A nanobody against a Flavobacteriaceae DUF4240 protein

The starting design is a nanobody that sets all three CDR loops against a largely helical face of its target, a DUF4240 domain-containing protein from Flavobacteriaceae. Every structure and outcome here is predicted by computation, and none is measured. Residues are numbered sequentially along each chain, without an antibody numbering scheme.

Target sequence: MNWTEYREQLTKNLDGLSSERKLDFAIEICEKLLPDYKAFYNEYKWGDLDSLADGLVLCKQNANGLDTDVKSIEKLISGIEKNTPDTADFGQVSGSLALNSAAVISETLNFILDNKNERILDIGCFSYDTVYFKIGESNPNLSDDEIEKESELESEINWQLEKTKYVA

Starting nanobody: QVQLQESGGGLVQPGGSLRLSCAASGTRFHAGLMGWYRQAPGKERELVASIIGSIRTKYAESVEGRFTISRDNVKNTLYLQMNSLKPEDTAMYYCRDSYRNSWGQGTQVTVSS

Co-folded model of the target and the binder:
Amino acid sequence: MNWTEYREQLTKNLDGLSSERKLDFAIEICEKLLPDYKAFYNEYKWGDLDSLADGLVLCKQNANGLDTDVKSIEKLISGIEKNTPDTADFGQVSGSLALNSAAVISETLNFILDNKNERILDIGCFSYDTVYFKIGESNPNLSDDEIEKESELESEINWQLEKTKYVA
Amino acid sequence: QVQLQESGGGLVQPGGSLRLSCAASGTRFHAGLMGWYRQAPGKERELVASIIGSIRTKYAESVEGRFTISRDNVKNTLYLQMNSLKPEDTAMYYCRDSYRNSWGQGTQVTVSS
Repeated sequence: MNWTEYREQLTKNLDGLSSERKLDFAIEICEKLLPDYKAFYNEYKWGDLDSLADGLVLCKQNANGLDTDVKSIEKLISGIEKNTPDTADFGQVSGSLALNSAAVISETLNFILDNKNERILDIGCFSYDTVYFKIGESNPNLSDDEIEKESELESEINWQLEKTKYVA
Repeated sequence: QVQLQESGGGLVQPGGSLRLSCAASGTRFHAGLMGWYRQAPGKERELVASIIGSIRTKYAESVEGRFTISRDNVKNTLYLQMNSLKPEDTAMYYCRDSYRNSWGQGTQVTVSS
């Protein structure tokens, strides 16, 4: 399945999915990507792990039905944005992976505020891109088309589509 | 090996509008950070607008309310809609893919009466 087909199918799946399941899907991705930010932080001594961890804690509280204050959410989004690496300053693949890790948490917080499917679609695409860049880093001679055929990327796509599939 | 190509620049009168396009070849756009930068003669290159994913945008204060960044993931194209153009907006405009730190060749925008 190519990137265009993946994105179209994920869009269709999200149209039929409850907000609770969309949030759970987003939180799983946030957890999967968080180690990439930790690795970046430890290597470059830049950023703030607590900003991301606090954001993720709030996402999980919301998913468990606890009241979450809009001002608290907005403050966490702002804090995560300040600690999202600019790849002009961090042009290595690890900078892009850390950007994705921070961005999925801030977009999950934005989803709690506005319930827009585009937030969840982008979160899925950040996870796809994370796998894509890891394959390219490990296989520098592969073309983009060859990376898209790698089994690890197909596994990511299949996981996302299974997680967002309607279950009667 | 991202190849970025800007188009849509030109000469325009103050108050006019232009739409810049950036097409990627050899790869596709990703959900990550894309942006438009500009460099006026004798000045450093500065951020004009950026977009993360499909909807999260950020603008320089000098262009906020006048410029709109968007991306079309089907056409694999990044856009900058520039309205209410001022002589201060005269610069070479560059598209950037932040994932690969790739830059386009630039398109000239000239705003003069």

In CDR1, Ala31 rests on target Cys125 and Phe126, and His30 hydrogen-bonds to target Asp129. In CDR2, Ile52 also meets target Phe126, Ser54 hydrogen-bonds to target Asp122, and Arg56 pairs with target Glu81 and Glu107. In CDR3, Tyr99 lies against target Ser96 and Phe133, while Arg96 and Arg100 form salt bridges with target Asp86 and Asp144, respectively. Each candidate carries substitutions in the nanobody and is compared with the parent, the best design up to that point.

1. What happens on changing glycine 53 to arginine and tyrosine 99 to histidine? The candidate is predicted to bind far worse, and no reliable pose emerges. In the parent, Gly53 only grazes target Asp122 and Phe126, while Tyr99 lies against target Ser96, Asp129 and Phe133 and hydrogen-bonds to target Asn100. Crowding by arginine or the smaller histidine ring could be responsible, but their effects cannot be separated.

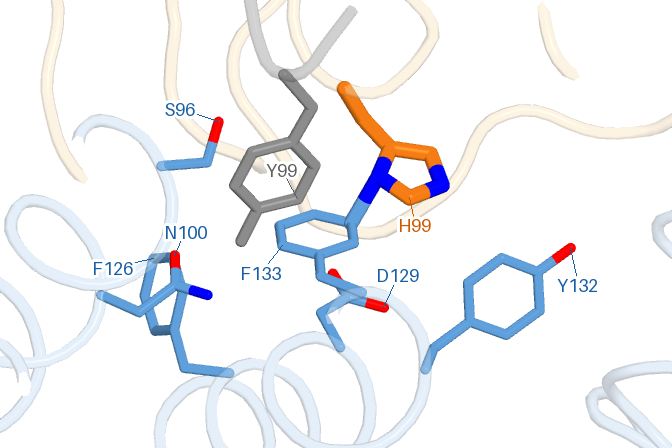
Tyrosine 99 to histidine near target Ser96, Asn100 and Phe133, with the old side chain gray, the new one orange and target residues blue. The close-ups each come from a single predicted structure, whose polar contacts are dashed; the text follows the consensus of the predictions, so the two can differ.

2. How does CDR1 respond to threonine 27 to valine with phenylalanine 29 to tryptophan? The pair is predicted to be tolerated, with little change, and the parent stays. Valine still touches target Asp144 but lacks the hydroxyl that hydrogen-bonded to it, suggesting that this bond is dispensable. Either aromatic at 29 merely brushes target Trp3.

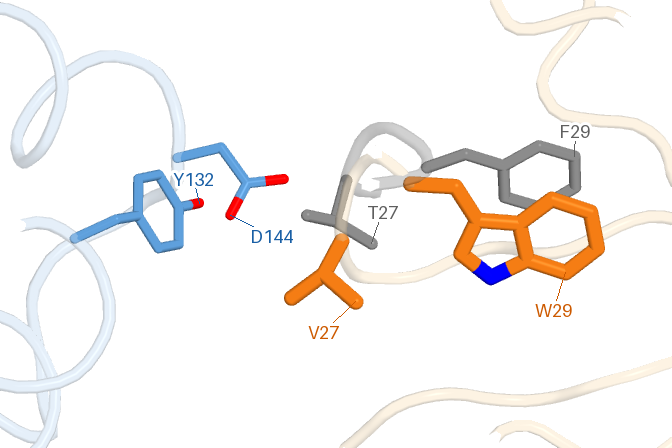
Threonine 27 to valine and phenylalanine 29 to tryptophan, with target Tyr132 and Asp144.

3. What follows from tyrosine 99 to phenylalanine and asparagine 101 to methionine? Predicted affinity is about the same, so neither is kept. Phe99 retains the packing on target Ser96 and Phe133 without tyrosine's hydrogen bonds, so the ring may matter more than the hydroxyl. Position 101 stays peripheral, trading a faint touch on target Thr87 and Ala88 for one on target Gly91.

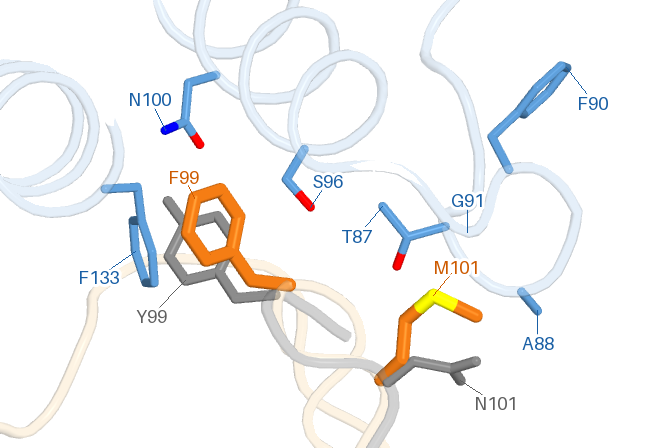
Tyrosine 99 to phenylalanine and asparagine 101 to methionine, with target Thr87, Gly91, Ser96 and Phe133.

4. What is the effect of alanine 31 to isoleucine? This substitution is predicted to be advantageous, and the candidate becomes the parent. Ile31 keeps the backbone hydrogen bond to target Asp129 and the packing on target Cys125 and Phe126, and now reaches target Asp122. The branched hydrophobic side chain probably covers this helical patch more fully, although His30 gives up its hydrogen bond to target Asp129.

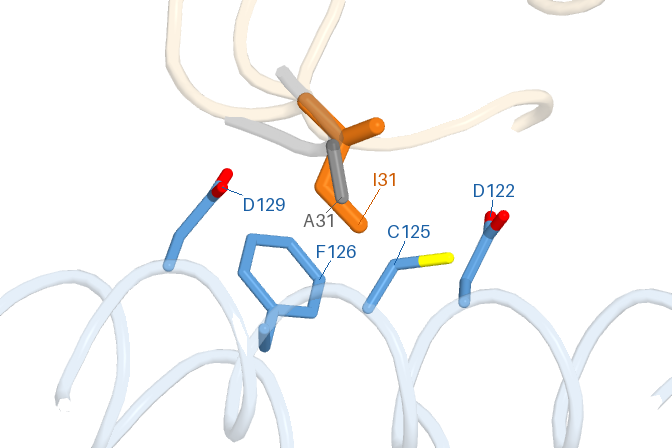
Alanine 31 to isoleucine, with target Asp122, Cys125, Phe126 and Asp129.

5. How does CDR3 take arginine 96 to valine with tyrosine 99 to methionine? The candidate is predicted to bind worse and is set aside. Arg96 rests on Ala88 in a target loop, whereas the short valine makes no lasting contact. Met99 preserves the packing on target Ser96 and Phe133 and adds backbone hydrogen bonds to target Thr87 and Ser96. Losing either arginine's reach or tyrosine's ring could explain the decline.

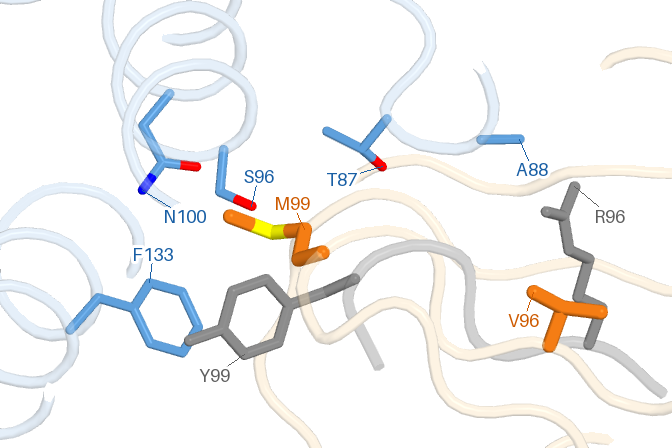
Arginine 96 to valine and tyrosine 99 to methionine, with target Thr87, Ala88, Ser96 and Phe133.

6. What comes of serine 54 to lysine? Predicted affinity is lower. In the parent, Ser54 hydrogen-bonds to target Glu118 and Asp122. Lysine forms a salt bridge with Glu118 but loses the bonds to Asp122, and the nanobody's Arg56 loses its salt bridge with target Glu81. A complementary charge on a long, flexible chain seems a poor substitute for serine's short-range bonding.

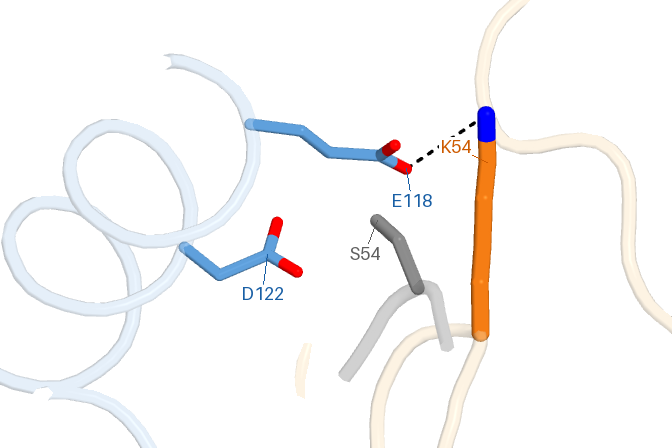
Serine 54 to lysine, with target Glu118 and Asp122.

7. What do isoleucine 55 to tyrosine and serine 98 to histidine do together? The candidate is predicted to bind better, and both substitutions join Ile31 in the new parent. Ile55 leaned on target Arg119, whereas Tyr55 lies across Ala103, Ser106 and Glu107 on a target helix. His98 settles on target Ala88, which serine only skimmed. Both rings plausibly add packing surface, but neither can be credited alone.

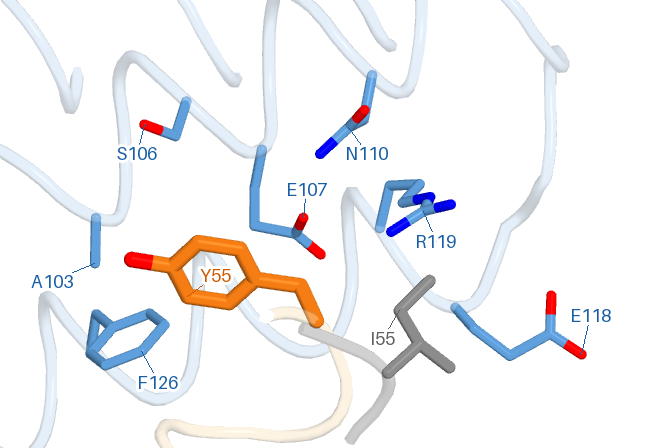
Isoleucine 55 to tyrosine, with target Ala103, Ser106, Glu107 and Arg119.

8. What results from isoleucine 31 to phenylalanine with arginine 96 to lysine? The pair is predicted to be damaging. Phe31 keeps isoleucine's contacts and also reaches target Trp3, while Lys96 loses arginine's faint touch on target Ala88 despite retaining the charge. The contacts do not readily explain the decline, and either substitution could be the cause.

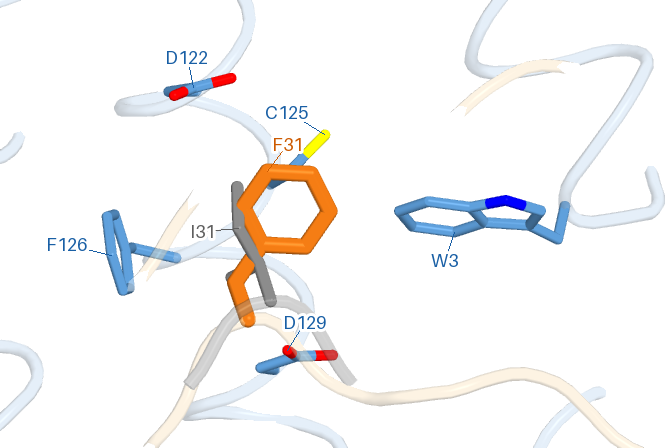
Isoleucine 31 to phenylalanine, with target Trp3, Asp122, Cys125, Phe126 and Asp129.

9. How does the design fare with tyrosine 55 to proline? It is predicted to bind worse. The packing on target Ala103, Ser106 and Glu107 gives way to glancing contact with target Glu107 and Arg119. Proline offers no side-chain hydrogen bond in return, and its rigid backbone may distort CDR2.

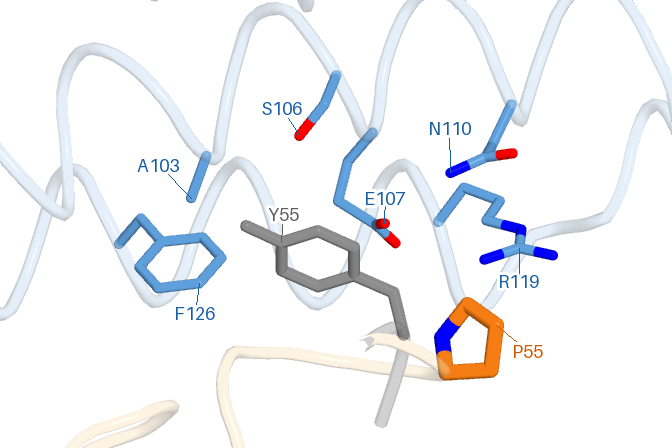
Tyrosine 55 to proline, with target Ala103, Ser106, Glu107 and Arg119.

10. What does arginine 100 to glutamine do? Predicted affinity falls. Arg100 forms a salt bridge with target Asp144, which the shorter, neutral glutamine scarcely reaches. With no other substitution involved, the lost charge pair is the likely cause.

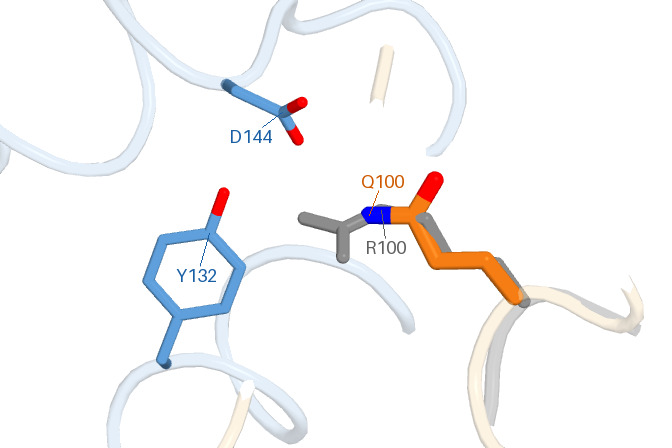
Arginine 100 to glutamine, with target Tyr132 and Asp144.

11. What about arginine 28 to tyrosine with glycine 53 to aspartate? These are predicted to be tolerated without a clear gain, so the parent stands. Tyr28 keeps the packing on target Trp3 and Tyr128, adds target Tyr132, and replaces a salt bridge to target Asp129 with a hydrogen bond. Asp53 presses on target Phe126, which glycine only grazed, but brings negative charge near target Glu107 and Asp122. Extra packing may offset the less favorable electrostatics.

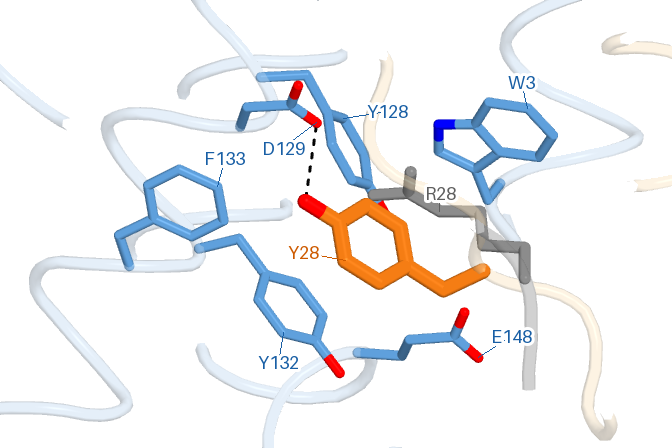
Arginine 28 to tyrosine, with target Trp3, Tyr128, Asp129 and Tyr132.

12. What is the consequence of serine 54 to proline? The substitution is predicted to be severely damaging. Pro54 sits against target Glu107 and Phe126, and the hydrogen bond to target Asp122 disappears. Proline has neither a hydroxyl nor a backbone NH to donate, and it may also reshape the loop. New hydrogen bonds from His98 to target Thr87 and Ala88 evidently do not compensate.

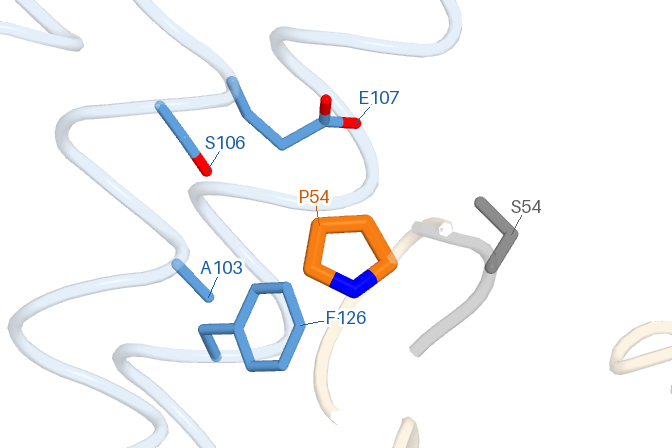
Serine 54 to proline, with the old binder laid onto the new pose near target Ala103, Ser106, Glu107 and Phe126.

13. How does tyrosine 55 to threonine compare? Predicted affinity is essentially unchanged, and the parent keeps Tyr55. Threonine gives up the packing on target Ala103, Ser106 and Glu107 but hydrogen-bonds to target Arg119, while the neighboring Arg56 gains a hydrogen bond to target Thr84. An aromatic ring thus seems optional here if, unlike proline, its replacement makes a useful contact of its own.

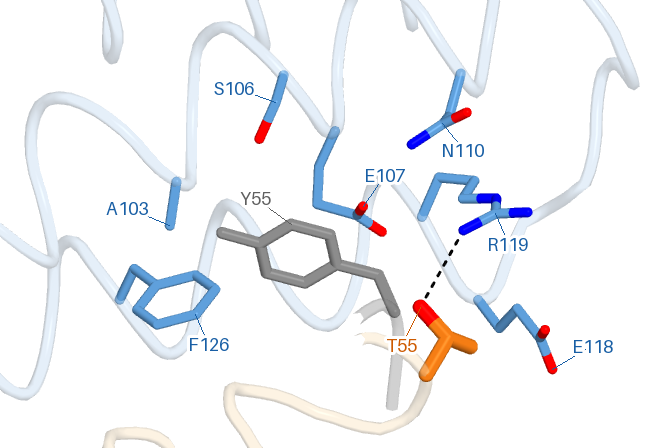
Tyrosine 55 to threonine, with target Ala103, Ser106, Glu107 and Arg119.

14. Where does serine 54 to valine lead? The candidate is predicted to bind worse. Valine is fairly small but has no hydroxyl, and it only brushes target Asp122, where serine made a hydrogen bond. Lysine and proline lose that bond too, which supports the inference that it helps anchor CDR2.

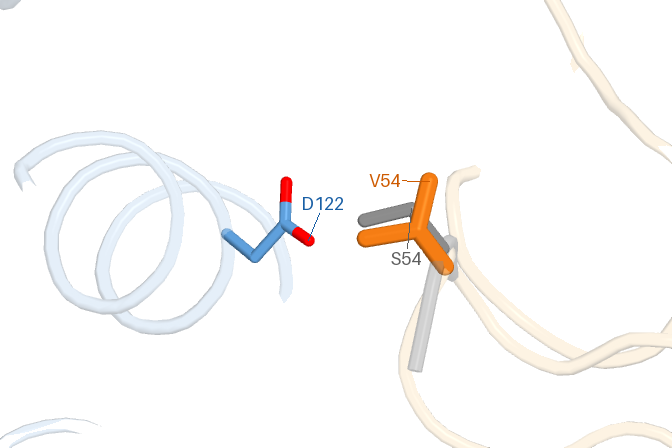
Serine 54 to valine, with target Asp122.

15. What happens with arginine 96 to glutamine and tyrosine 99 to leucine? Predicted affinity is much lower. Gln96 loses arginine's slight contact with target Ala88, while Leu99 still meets target Phe133 as tyrosine did. In CDR1, Thr27 and Arg28 lose their packing on target Asp144 and Tyr128, respectively. These modest changes do not account for so large a drop, and neither substitution can be singled out.

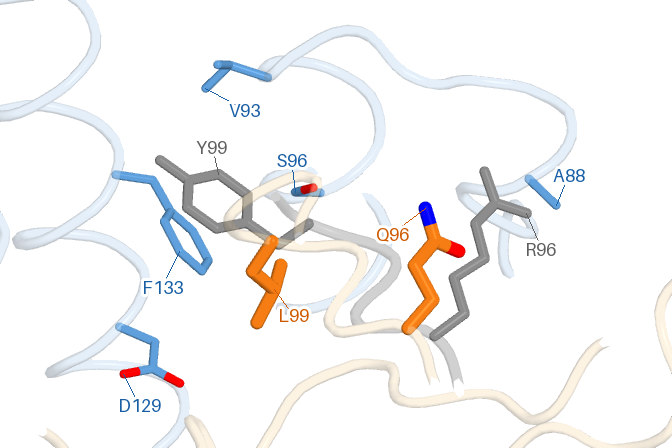
Arginine 96 to glutamine and tyrosine 99 to leucine, with target Ala88, Ser96 and Phe133.

16. What is the outcome of isoleucine 52 to glutamate? The candidate is predicted to bind far worse. Ile52 lies against the hydrophobic target residues Leu99 and Phe126, and glutamate retains only Leu99. The nanobody's Tyr55 also moves off target Ala103, Ser106 and Glu107 toward target Glu118 and Arg119. Placing a carboxylate on a nonpolar patch probably costs both hydration and packing.

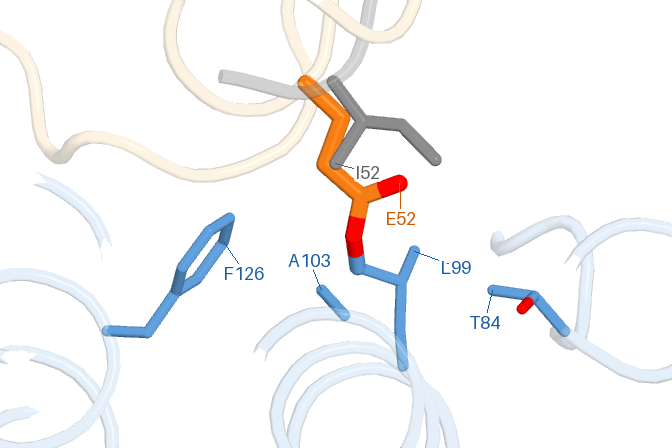
Isoleucine 52 to glutamate, with target Thr84, Leu99, Ala103 and Phe126.

17. What follows from serine 54 to aspartate with lysine 58 to tryptophan? The pair is predicted to be highly damaging, and the complex cannot be modelled with confidence. In the parent, Ser54 hydrogen-bonds to target Asp122, while Lys58 has no stable contact. Aspartate would set one negative charge against another, a plausible cause, though a contribution from tryptophan cannot be excluded.

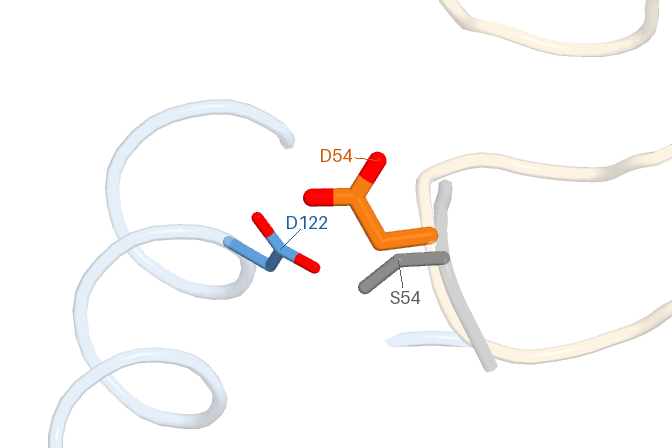
Serine 54 to aspartate, with the variant laid onto the earlier design's pose beside target Asp122.

The best design overall is candidate 7, which carries alanine 31 to isoleucine, isoleucine 55 to tyrosine and serine 98 to histidine. It is predicted to bind better than the starting design, and its modelled interface is moderately confident.

Final nanobody: QVQLQESGGGLVQPGGSLRLSCAASGTRFHIGLMGWYRQAPGKERELVASIIGSYRTKYAESVEGRFTISRDNVKNTLYLQMNSLKPEDTAMYYCRDHYRNSWGQGTQVTVSS

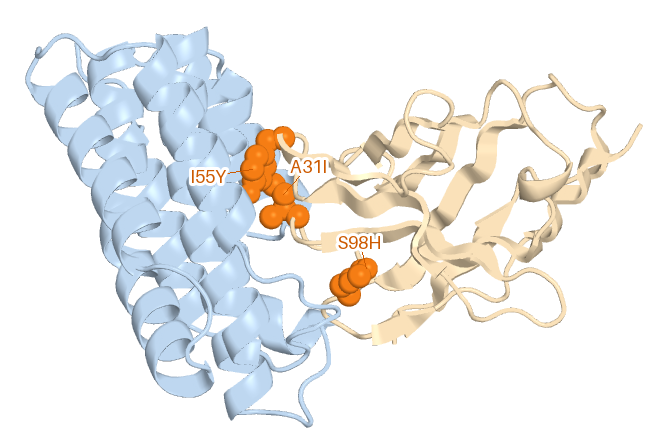
The whole final complex, with the target pale blue, the nanobody pale orange and the side chains that differ from the start as orange spheres.

Against this target, the predictions favor hydrophobic packing around target Phe126, supported by well-placed polar contacts. On the nanobody, that means isoleucine at 31 over target Cys125 and Phe126, isoleucine at 52 against target Leu99 and Phe126, serine at 54 bonding to target Asp122, and arginine at 100 pairing with target Asp144. Position 55 accepts either tyrosine for packing or threonine for hydrogen bonding. His98 on target Ala88, Arg96 and a tyrosine or phenylalanine at 99 against target Phe133 are also favored, though less certainly, since they were only changed alongside other positions. Positions 27, 28, 29 and 101 appear more permissive. The predictions argue against burying an acid at 52, placing proline at 54 or 55, giving up the hydroxyl at 54, or removing the positive charge at 100.